# A nanobody against the FeS assembly SUF system protein

A tyrosine stood out on one strand of the target, the FeS assembly SUF system protein. Together with a leucine and a proline it formed a small hydrophobic patch among acidic side chains, and the starting nanobody reached this patch with all three of its binding loops. No laboratory measurement lies behind this account: every structure and outcome was computed.

Target sequence: MGDISEDQIMEQLEEVVDPEFDINIVDLGLIYEVTVEGNKVDILMTLTTRGCPFHGIFRDIINEELNKLDGVEEIDIELTFDPHWDPEMMSDEARREFGNIPGRSAF

Starting nanobody: QVQLQESGGGLVQAGGSLRLSCAASGSTRGILTMGWYRQAPGKQRELVAAIIVRRKKEYANSVKGRFTISRDNAANTVYLQMNSLKPEDTAVYYCNVRRYERGDQSEDYWGQGTQVTVSS

Here is the predicted structure of the unmutated complex.
């Protein structure tokens, strides 16, 4: 075993929390696809809104978190809004927790 | 380039079941949406069901509760379980795959279609 797996990357990304929602970006449904080719990780992801002020901060946090893994040498993060994010992309657990946040409606 | 292989169609009595499958091969990186459309004679092609990025599922109102879409990500294969079939479900069913291209360019790929015929 010398290769990092897509599952390992997804597990590490669960440590990255969206500060607006206090929900990790994987459970929030922001990660559309992860591809691993040797030591290179390609991430296709979205944001809950186009105007999110944390766009650059997310790139920095993700880079920091994934570089904790042995064997990750290159990280490419691409942002897309096609398809647009939708609350139905959240995990069941995240949807329940989102509905419990004060001032928020359940989906 | 994506190649789609559909299977599972055929002739069935009303009330019966069929399971369609569609396997994607070739340049499958970036396939975010997989689904099924159908076209009956003299009608326009319509969405039946789609699965969008892992969890989001859409169904035509006419098939809700009877049809179930699912996806095997490792095999890049989408399935449509069709239960309680009605003569109105008779159509050619087309697999559709939408592949993301860098720069927010998406491409649709279509299967050649499989006939589903439901006799009364």
């Amino acid at each position: 075993m010398g290769d990092i797996s897509e599952d390992q990357i997804m597990e590490q990304l669960e440590e990255v929390v969206d500060p607006e929602f206090d929900i990790n970006i994987v459970d929030l449904g922001l990660i559309y696809e992860v591809t691993v080719e040797g030591n290179k990780v390609d991430i296709l992801m979205t944001l809950t809104t186009r105007g999110c002020p944390f766009h650059g901060i997310f790139r920095d946090i993700i880079n920091e978190e994934l570089n904790k893994l042995d064997g990750v040498e290159e990280i490419d993060i691409e942002l897309t809004f096609d398809p647009h994010w939708d609350p139905e992309m959240m995990s069941d657990e995240a949807r329940r927790e989102f509905g419990n946040i004060p001032g928020r409606s359940a989906f | 380039q994506v190649q789609l292989q559909e299977s599972g169609g055929g002739l069935v009595q009303a009330g019966g079941s069929l399971r369609l499958s569609c396997a994607a091969s070739g340049s499958t990186r970036g396939i975010l949406t997989m689904g099924w459309y159908r076209q009956a004679p003299g009608k326009q092609r319509e969405l039946v069901a789609a699965i969008i990025v892992r969890r989001k599922k859409e169904y035509a109102n006419s098939v809700k509760g009877r049809f179930t879409i699912s996806r095997d990500n490792a095999a890049n294969t989408v399935y449509l379980q069709m239960n309680s079939l009605k003569p109105e479900d008779t159509a050619v069913y087309y697999c559709n795959v939408r592949r993301y291209e860098r720069g927010d360019q998406s491409e649709d790929y279509w299967g050649q279609g499989t006939q589903v015929t439901v006799s009364s």

Residues are numbered sequentially along each chain, not by an antibody scheme. Each mutant was built on, and compared with, the best design up to that point, called the working design.

## CDR2 and the hydrophobic patch

The first swap was arginine 54 to lysine in the nanobody's CDR2, where the arginine only grazed target Met10, Ile31 and Tyr32. Predicted binding stayed about level, and the starting design was retained. The lysine brushed target Glu33, while elsewhere binder Arg98 and Asp104 gained salt bridges and binder Arg55 lost some packing. One long cation could apparently replace another at this loosely engaged position.

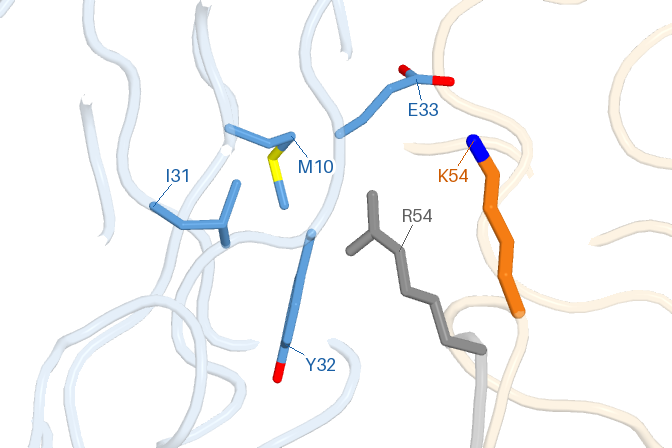
Arginine 54 to lysine, with the old side chain gray, the new one orange, and target Met10, Ile31, Tyr32 and Glu33 blue. Each close-up shows one of several predicted models, with close polar atoms joined by dashes; only those that persist from model to model count as bonds in the text.

Valine 53 to proline altered a binder residue that rested against target Tyr32 and Pro83. The swap made the nanobody bind far worse in the prediction, and no reliable complex emerged. Proline is also nonpolar, but it restricts the backbone and lacks an amide hydrogen, so it may have bent the loop out of shape.

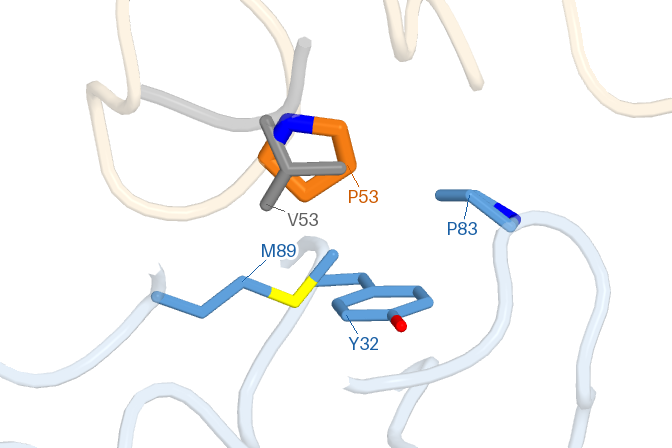
Valine 53 to proline, with target Tyr32, Pro83 and Met89.

The next mutant combined valine 53 to glycine with arginine 54 to alanine, changing both that hydrophobic contact and its loosely engaged neighbor. Modelled recognition was far poorer, with no dependable docking. Loss of the valine's cover over target Tyr32 and Pro83 was a plausible cause, although the two swaps were not separated.

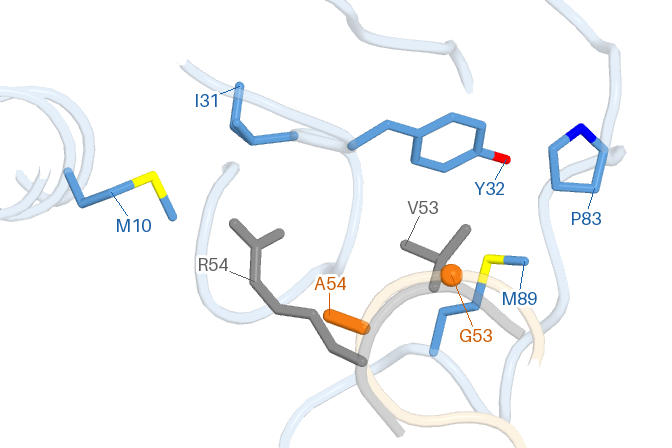
Valine 53 to glycine and arginine 54 to alanine, laid onto the earlier pose, with target Met10, Ile31, Tyr32, Pro83 and Met89.

Arginine 55 to glycine removed a binder side chain from beside target Met90 and Ser91, where the residue also hydrogen-bonded to the backbone of target Met89. Predicted binding went up, and this mutant became the working design. The glycine made no lasting contact, but binder Arg54 settled against target Tyr32 and Met89, and binder Arg98 formed a salt bridge with target Asp82. The extra room or backbone freedom probably let the neighboring arginine seat itself.

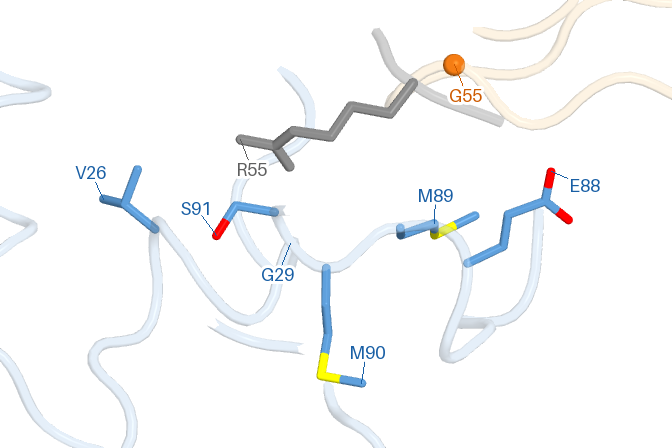
Arginine 55 to glycine, with target Val26, Gly29, Glu88, Met89, Met90 and Ser91.

## The acidic rim

In CDR3, arginine 102 to tyrosine was paired with serine 106 to asparagine. The arginine had formed salt bridges with target Asp76 and Glu78, and the serine a hydrogen bond with target Asp82. The pair was computed to bind worse and was set aside. The tyrosine only skimmed Glu78, the asparagine bonded to both the side chain and backbone of Asp82, and binder Arg29 lost hold of target Glu37. The lost charge pairing may have outweighed the added hydrogen bond.

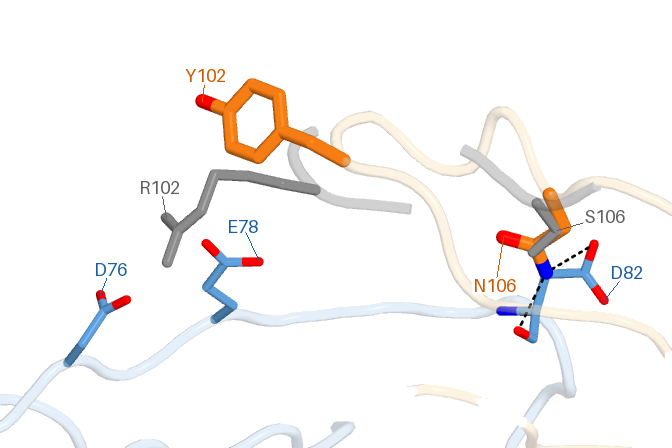
Arginine 102 to tyrosine and serine 106 to asparagine, with target Asp76, Glu78 and Asp82.

Arginine 29 to serine shortened a CDR1 residue that lay against target Thr35 and formed a salt bridge with target Glu37. In this variant, predicted recognition was far poorer, and the nanobody could not be placed with confidence. With the other loops as they then stood, the arginine seemed to help anchor this edge of the interface.

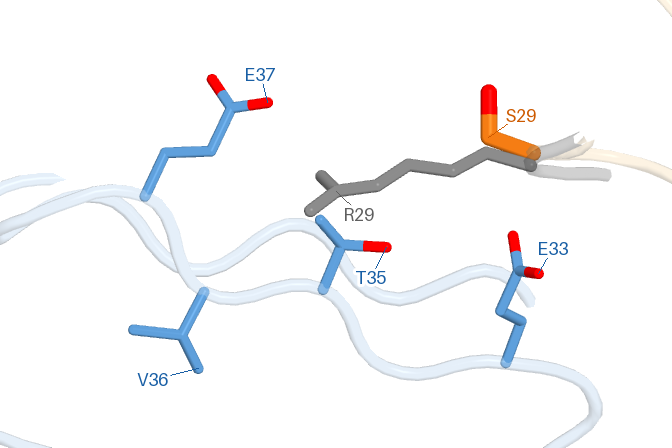
Arginine 29 to serine, laid onto the earlier pose, with target Glu33, Thr35, Val36 and Glu37.

Arginine 29 to serine was then combined with lysine 56 to tyrosine. The CDR2 lysine had lain along target Asp86 and Glu88, pairing its charge with Asp86. Expected binding fell steeply, and no convincing complex formed. The tyrosine offered no rescue, perhaps because the mutant now lacked salt bridges from both CDR1 and CDR2.

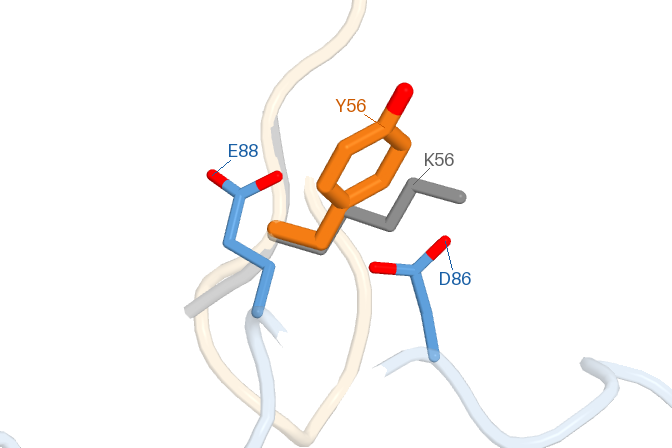
Lysine 56 to tyrosine, laid onto the earlier pose, with target Asp86 and Glu88.

Arginine 102 to tyrosine was also tried alone, again replacing the partner of target Asp76 and Glu78. It made predicted binding far worse and left the docking uncertain. A neutral ring was apparently a poor substitute for a cation beside those carboxylates. Since the earlier double mutant had suffered less, its Asn106 had probably cushioned the loss.

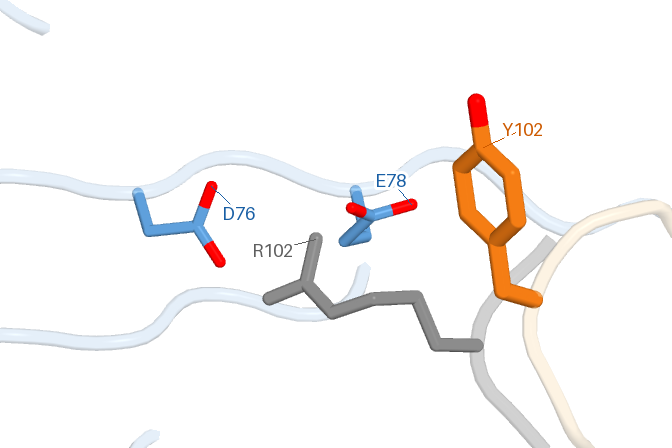
Arginine 102 to tyrosine, laid onto the earlier pose, with target Asp76 and Glu78.

Lysine 56 to histidine came with aspartate 104 to histidine. The lysine had paired with target Asp86, and the CDR3 aspartate had hydrogen-bonded to target Thr80. Computed recognition was far poorer, with no trustworthy arrangement of the chains. Histidine is shorter than lysine and mostly uncharged, so it may have failed to hold Asp86, but either swap could have been responsible.

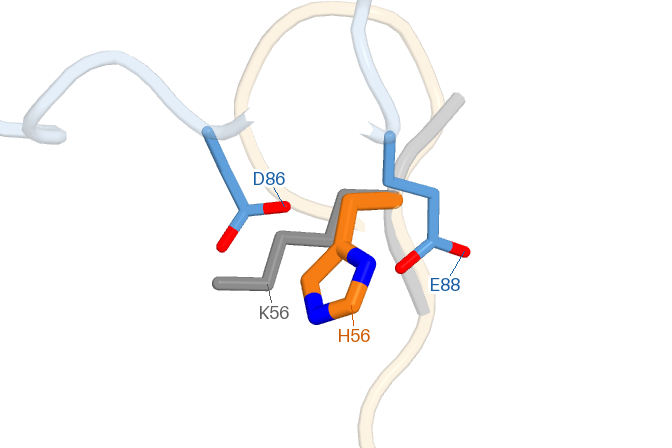
Lysine 56 to histidine, laid onto the earlier pose, with target Asp86 and Glu88.

## CDR1 and CDR3 along the target's strands

Arginine 29 to serine was next joined by tyrosine 100 to histidine. The arginine had engaged target Thr35 and Glu37, while the tyrosine had leaned on target Leu44 and Thr80 and hydrogen-bonded to Glu78. Predicted binding rose, and both swaps entered the working design.

Binder Ser29 only brushed target Glu33. Binder His100 kept the Leu44 contact and hydrogen-bonded to both Glu78 and Thr80, and the backbone of binder Gly103 gained a bond to Glu78. Because the serine alone had been so damaging, the histidine appeared to account for the recovery, perhaps because its smaller ring let CDR3 draw closer to the strand.

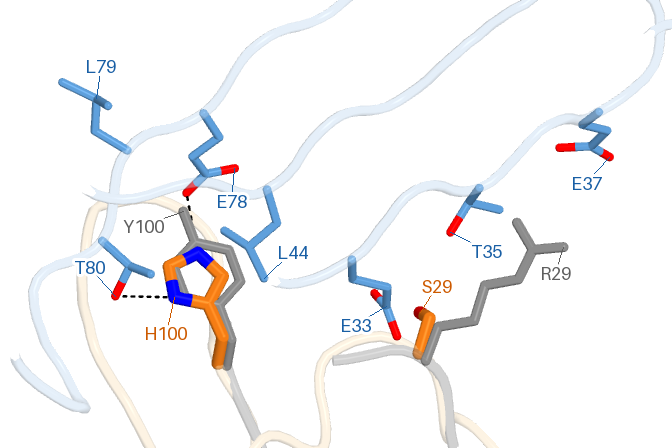
Tyrosine 100 to histidine and arginine 29 to serine, with target Glu33, Thr35, Glu37, Leu44, Glu78, Leu79 and Thr80.

Glutamate 101 to isoleucine changed a binder residue that scarcely reached target Glu78. The swap made the modelled nanobody bind better and was carried forward. The isoleucine had no persistent target contact itself. Binder His100 and Asp104 gave up their hydrogen bonds to target Thr80, which now lay against His100 and bonded to the Gly103 backbone, while Asp104 settled against target Phe81. Removing a negative charge near Glu78 may have eased repulsion and let the loop adjust.

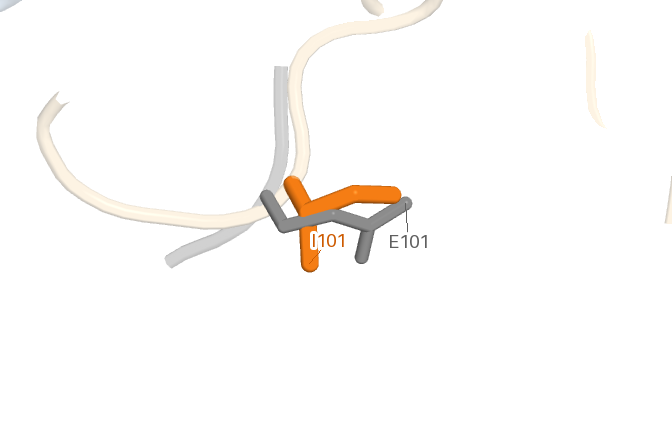
Glutamate 101 to isoleucine, with no target residue close enough to be drawn.

Glycine 30 to leucine and glycine 103 to valine altered two binder residues that hydrogen-bonded through their backbones, the first to target Glu33 and the second to target Glu78 and Thr80. Predicted recognition was far poorer, and no clear binding mode remained. Added side chains may have crowded these close approaches, although neither swap was tested alone.

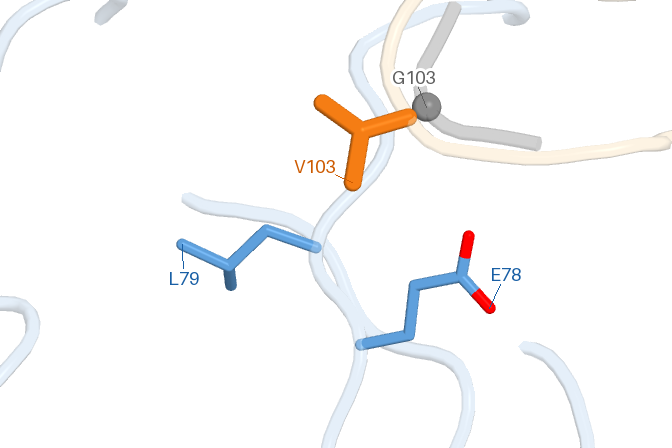
Glycine 103 to valine, with target Glu78 and Leu79.

Leucine 32 to phenylalanine was paired with glycine 103 to aspartate. The binder's leucine had nestled among target Tyr32, Leu44 and Pro83, while the glycine held the strand at Glu78 and Thr80. Computed binding dropped sharply, without a credible complex. The ring may have been too large for the patch, the aspartate may have been repelled by Glu78, or both.

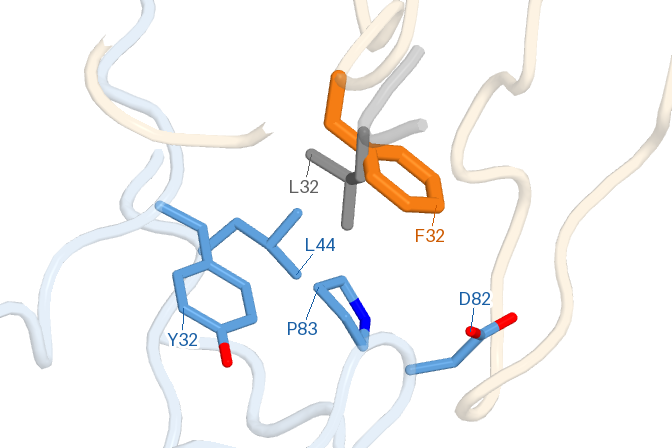
Leucine 32 to phenylalanine, with target Tyr32, Leu44, Asp82 and Pro83.

## Around the target's Asp82 and Asp86

Serine 29 to threonine came with arginine 98 to valine. The serine had lightly touched target Glu33, and the arginine had formed a salt bridge with target Asp82. Together the swaps made predicted binding far worse. The threonine still only grazed Glu33, and the valine found no steady partner. The missing salt bridge was the visible change, but that did not establish it as the cause.

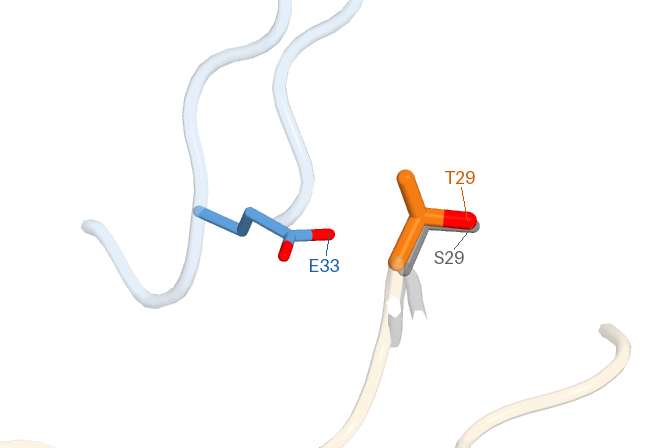
Serine 29 to threonine, with target Glu33.

Arginine 98 to lysine placed a different cation at the binder position that paired with target Asp82. Modelled recognition was essentially intact, and the working design kept its arginine. The lysine made no stable target contact, so the salt bridge itself seemed dispensable. The preceding mutant may instead have suffered from lost positive charge, an altered loop shape or its threonine; the contacts did not say which.

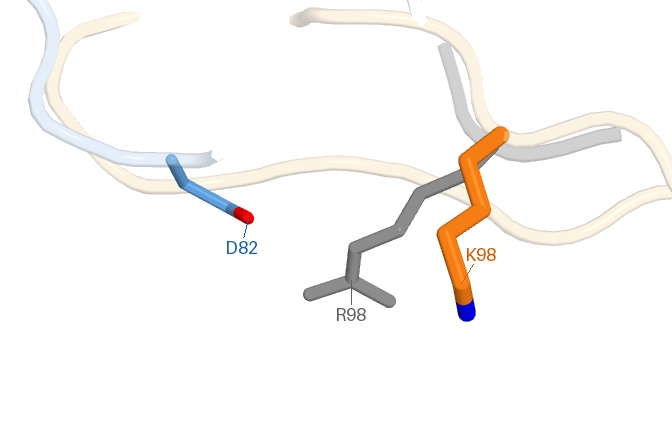
Arginine 98 to lysine, with target Asp82.

Lysine 56 to aspartate reversed the charge of the binder residue lying against target Asp86 and Glu88. Predicted binding went down markedly. The aspartate touched target Glu88 and Met89, but the salt bridge to Asp86 was gone. This single swap gave the clearest evidence about the position: a short acid among acids probably traded attraction for repulsion.

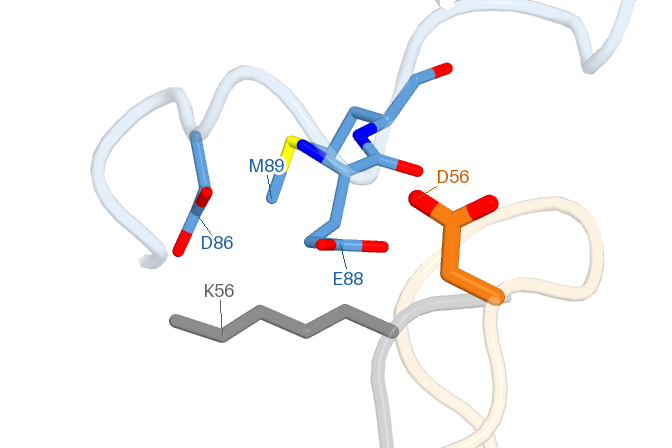
Lysine 56 to aspartate, with target Asp86, Glu88 and Met89.

Lysine 56 to methionine was combined with aspartate 104 to threonine. The lysine had paired with target Asp86, while the aspartate had paired with target Arg50, lain against Phe81 and bonded to its backbone. The swaps were predicted to make the nanobody bind far worse.

The methionine still touched target Asp86 and Glu88 but formed no salt bridge, and the threonine merely skimmed target Glu78. Binder Arg54 and Arg102 gained polar contacts, but Arg54 left target Tyr32 and binder Gly103 lost its bond to target Thr80. Shape without charge seemed insufficient, though the loss could not be assigned to either swap.

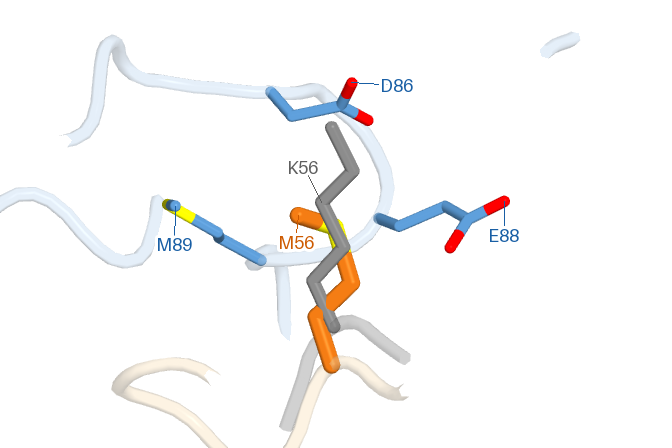
Lysine 56 to methionine, with target Asp86, Glu88 and Met89.

Arginine 54 to isoleucine accompanied glycine 103 to arginine. The original arginine had rested on target Gly29, Tyr32 and Met89, and the glycine's backbone had bonded to target Glu78 and Thr80. Computed recognition was far poorer, and the complex could not be modelled reliably. Lost CDR2 packing or new bulk against the strand could each have explained it.

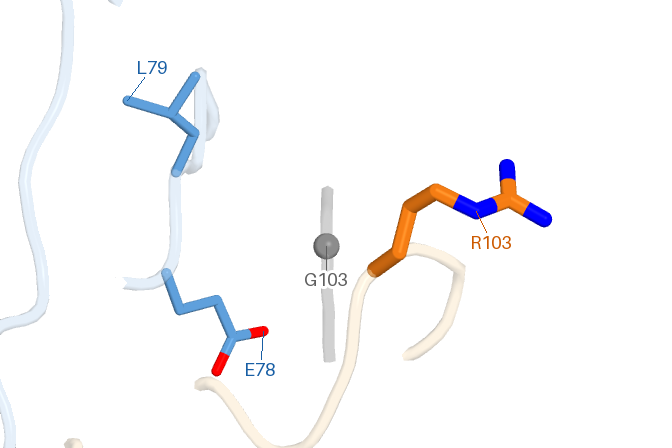
Glycine 103 to arginine, laid onto the earlier pose, with target Glu78 and Leu79.

## The interface as a whole

The best design carried four swaps: arginine 29 to serine, arginine 55 to glycine, tyrosine 100 to histidine and glutamate 101 to isoleucine. It was predicted to bind far better than the starting nanobody, although confidence in its modelled interface was only moderate.

Final nanobody: QVQLQESGGGLVQAGGSLRLSCAASGSTSGILTMGWYRQAPGKQRELVAAIIVRGKKEYANSVKGRFTISRDNAANTVYLQMNSLKPEDTAVYYCNVRRHIRGDQSEDYWGQGTQVTVSS

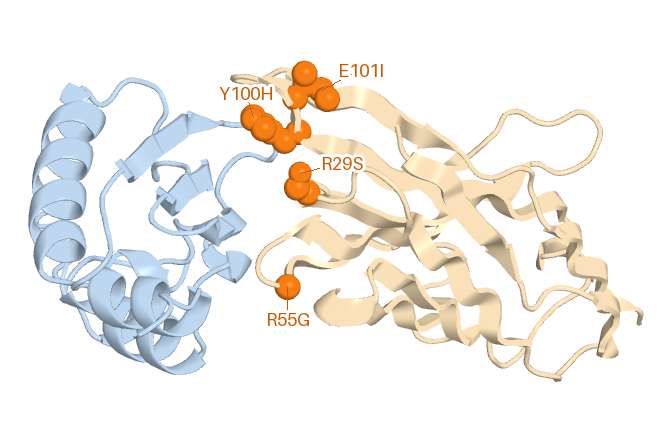
The whole final complex, with the target pale blue, the binder pale orange and the side chains that differ from the start as orange spheres.

The predictions favored a binder that covered target Tyr32, Leu44 and Pro83 with the aliphatic side chains of Leu32, Ile52 and Val53, with glycine at 55 apparently letting Arg54 join them. Along the strand bearing target Glu78 and Thr80, they favored histidine at binder position 100, isoleucine over glutamate at 101, and glycine at 103 for close backbone bonding. Binder Gly30 played a similar part against target Glu33.

Around the rim, the favored binder kept Lys56 facing target Asp86, Asp104 facing target Arg50, and either arginine or lysine at 98. Arginine outdid tyrosine at 102 when tested, although it held no steady contact in the final complex, and Arg29 was given up successfully only alongside His100. The predictions argued directly against proline at binder position 53 and an acid at 56. More tentatively, because those swaps came in pairs, they argued against neutral residues at 56 and 104 and added bulk at 30, 32 and 103.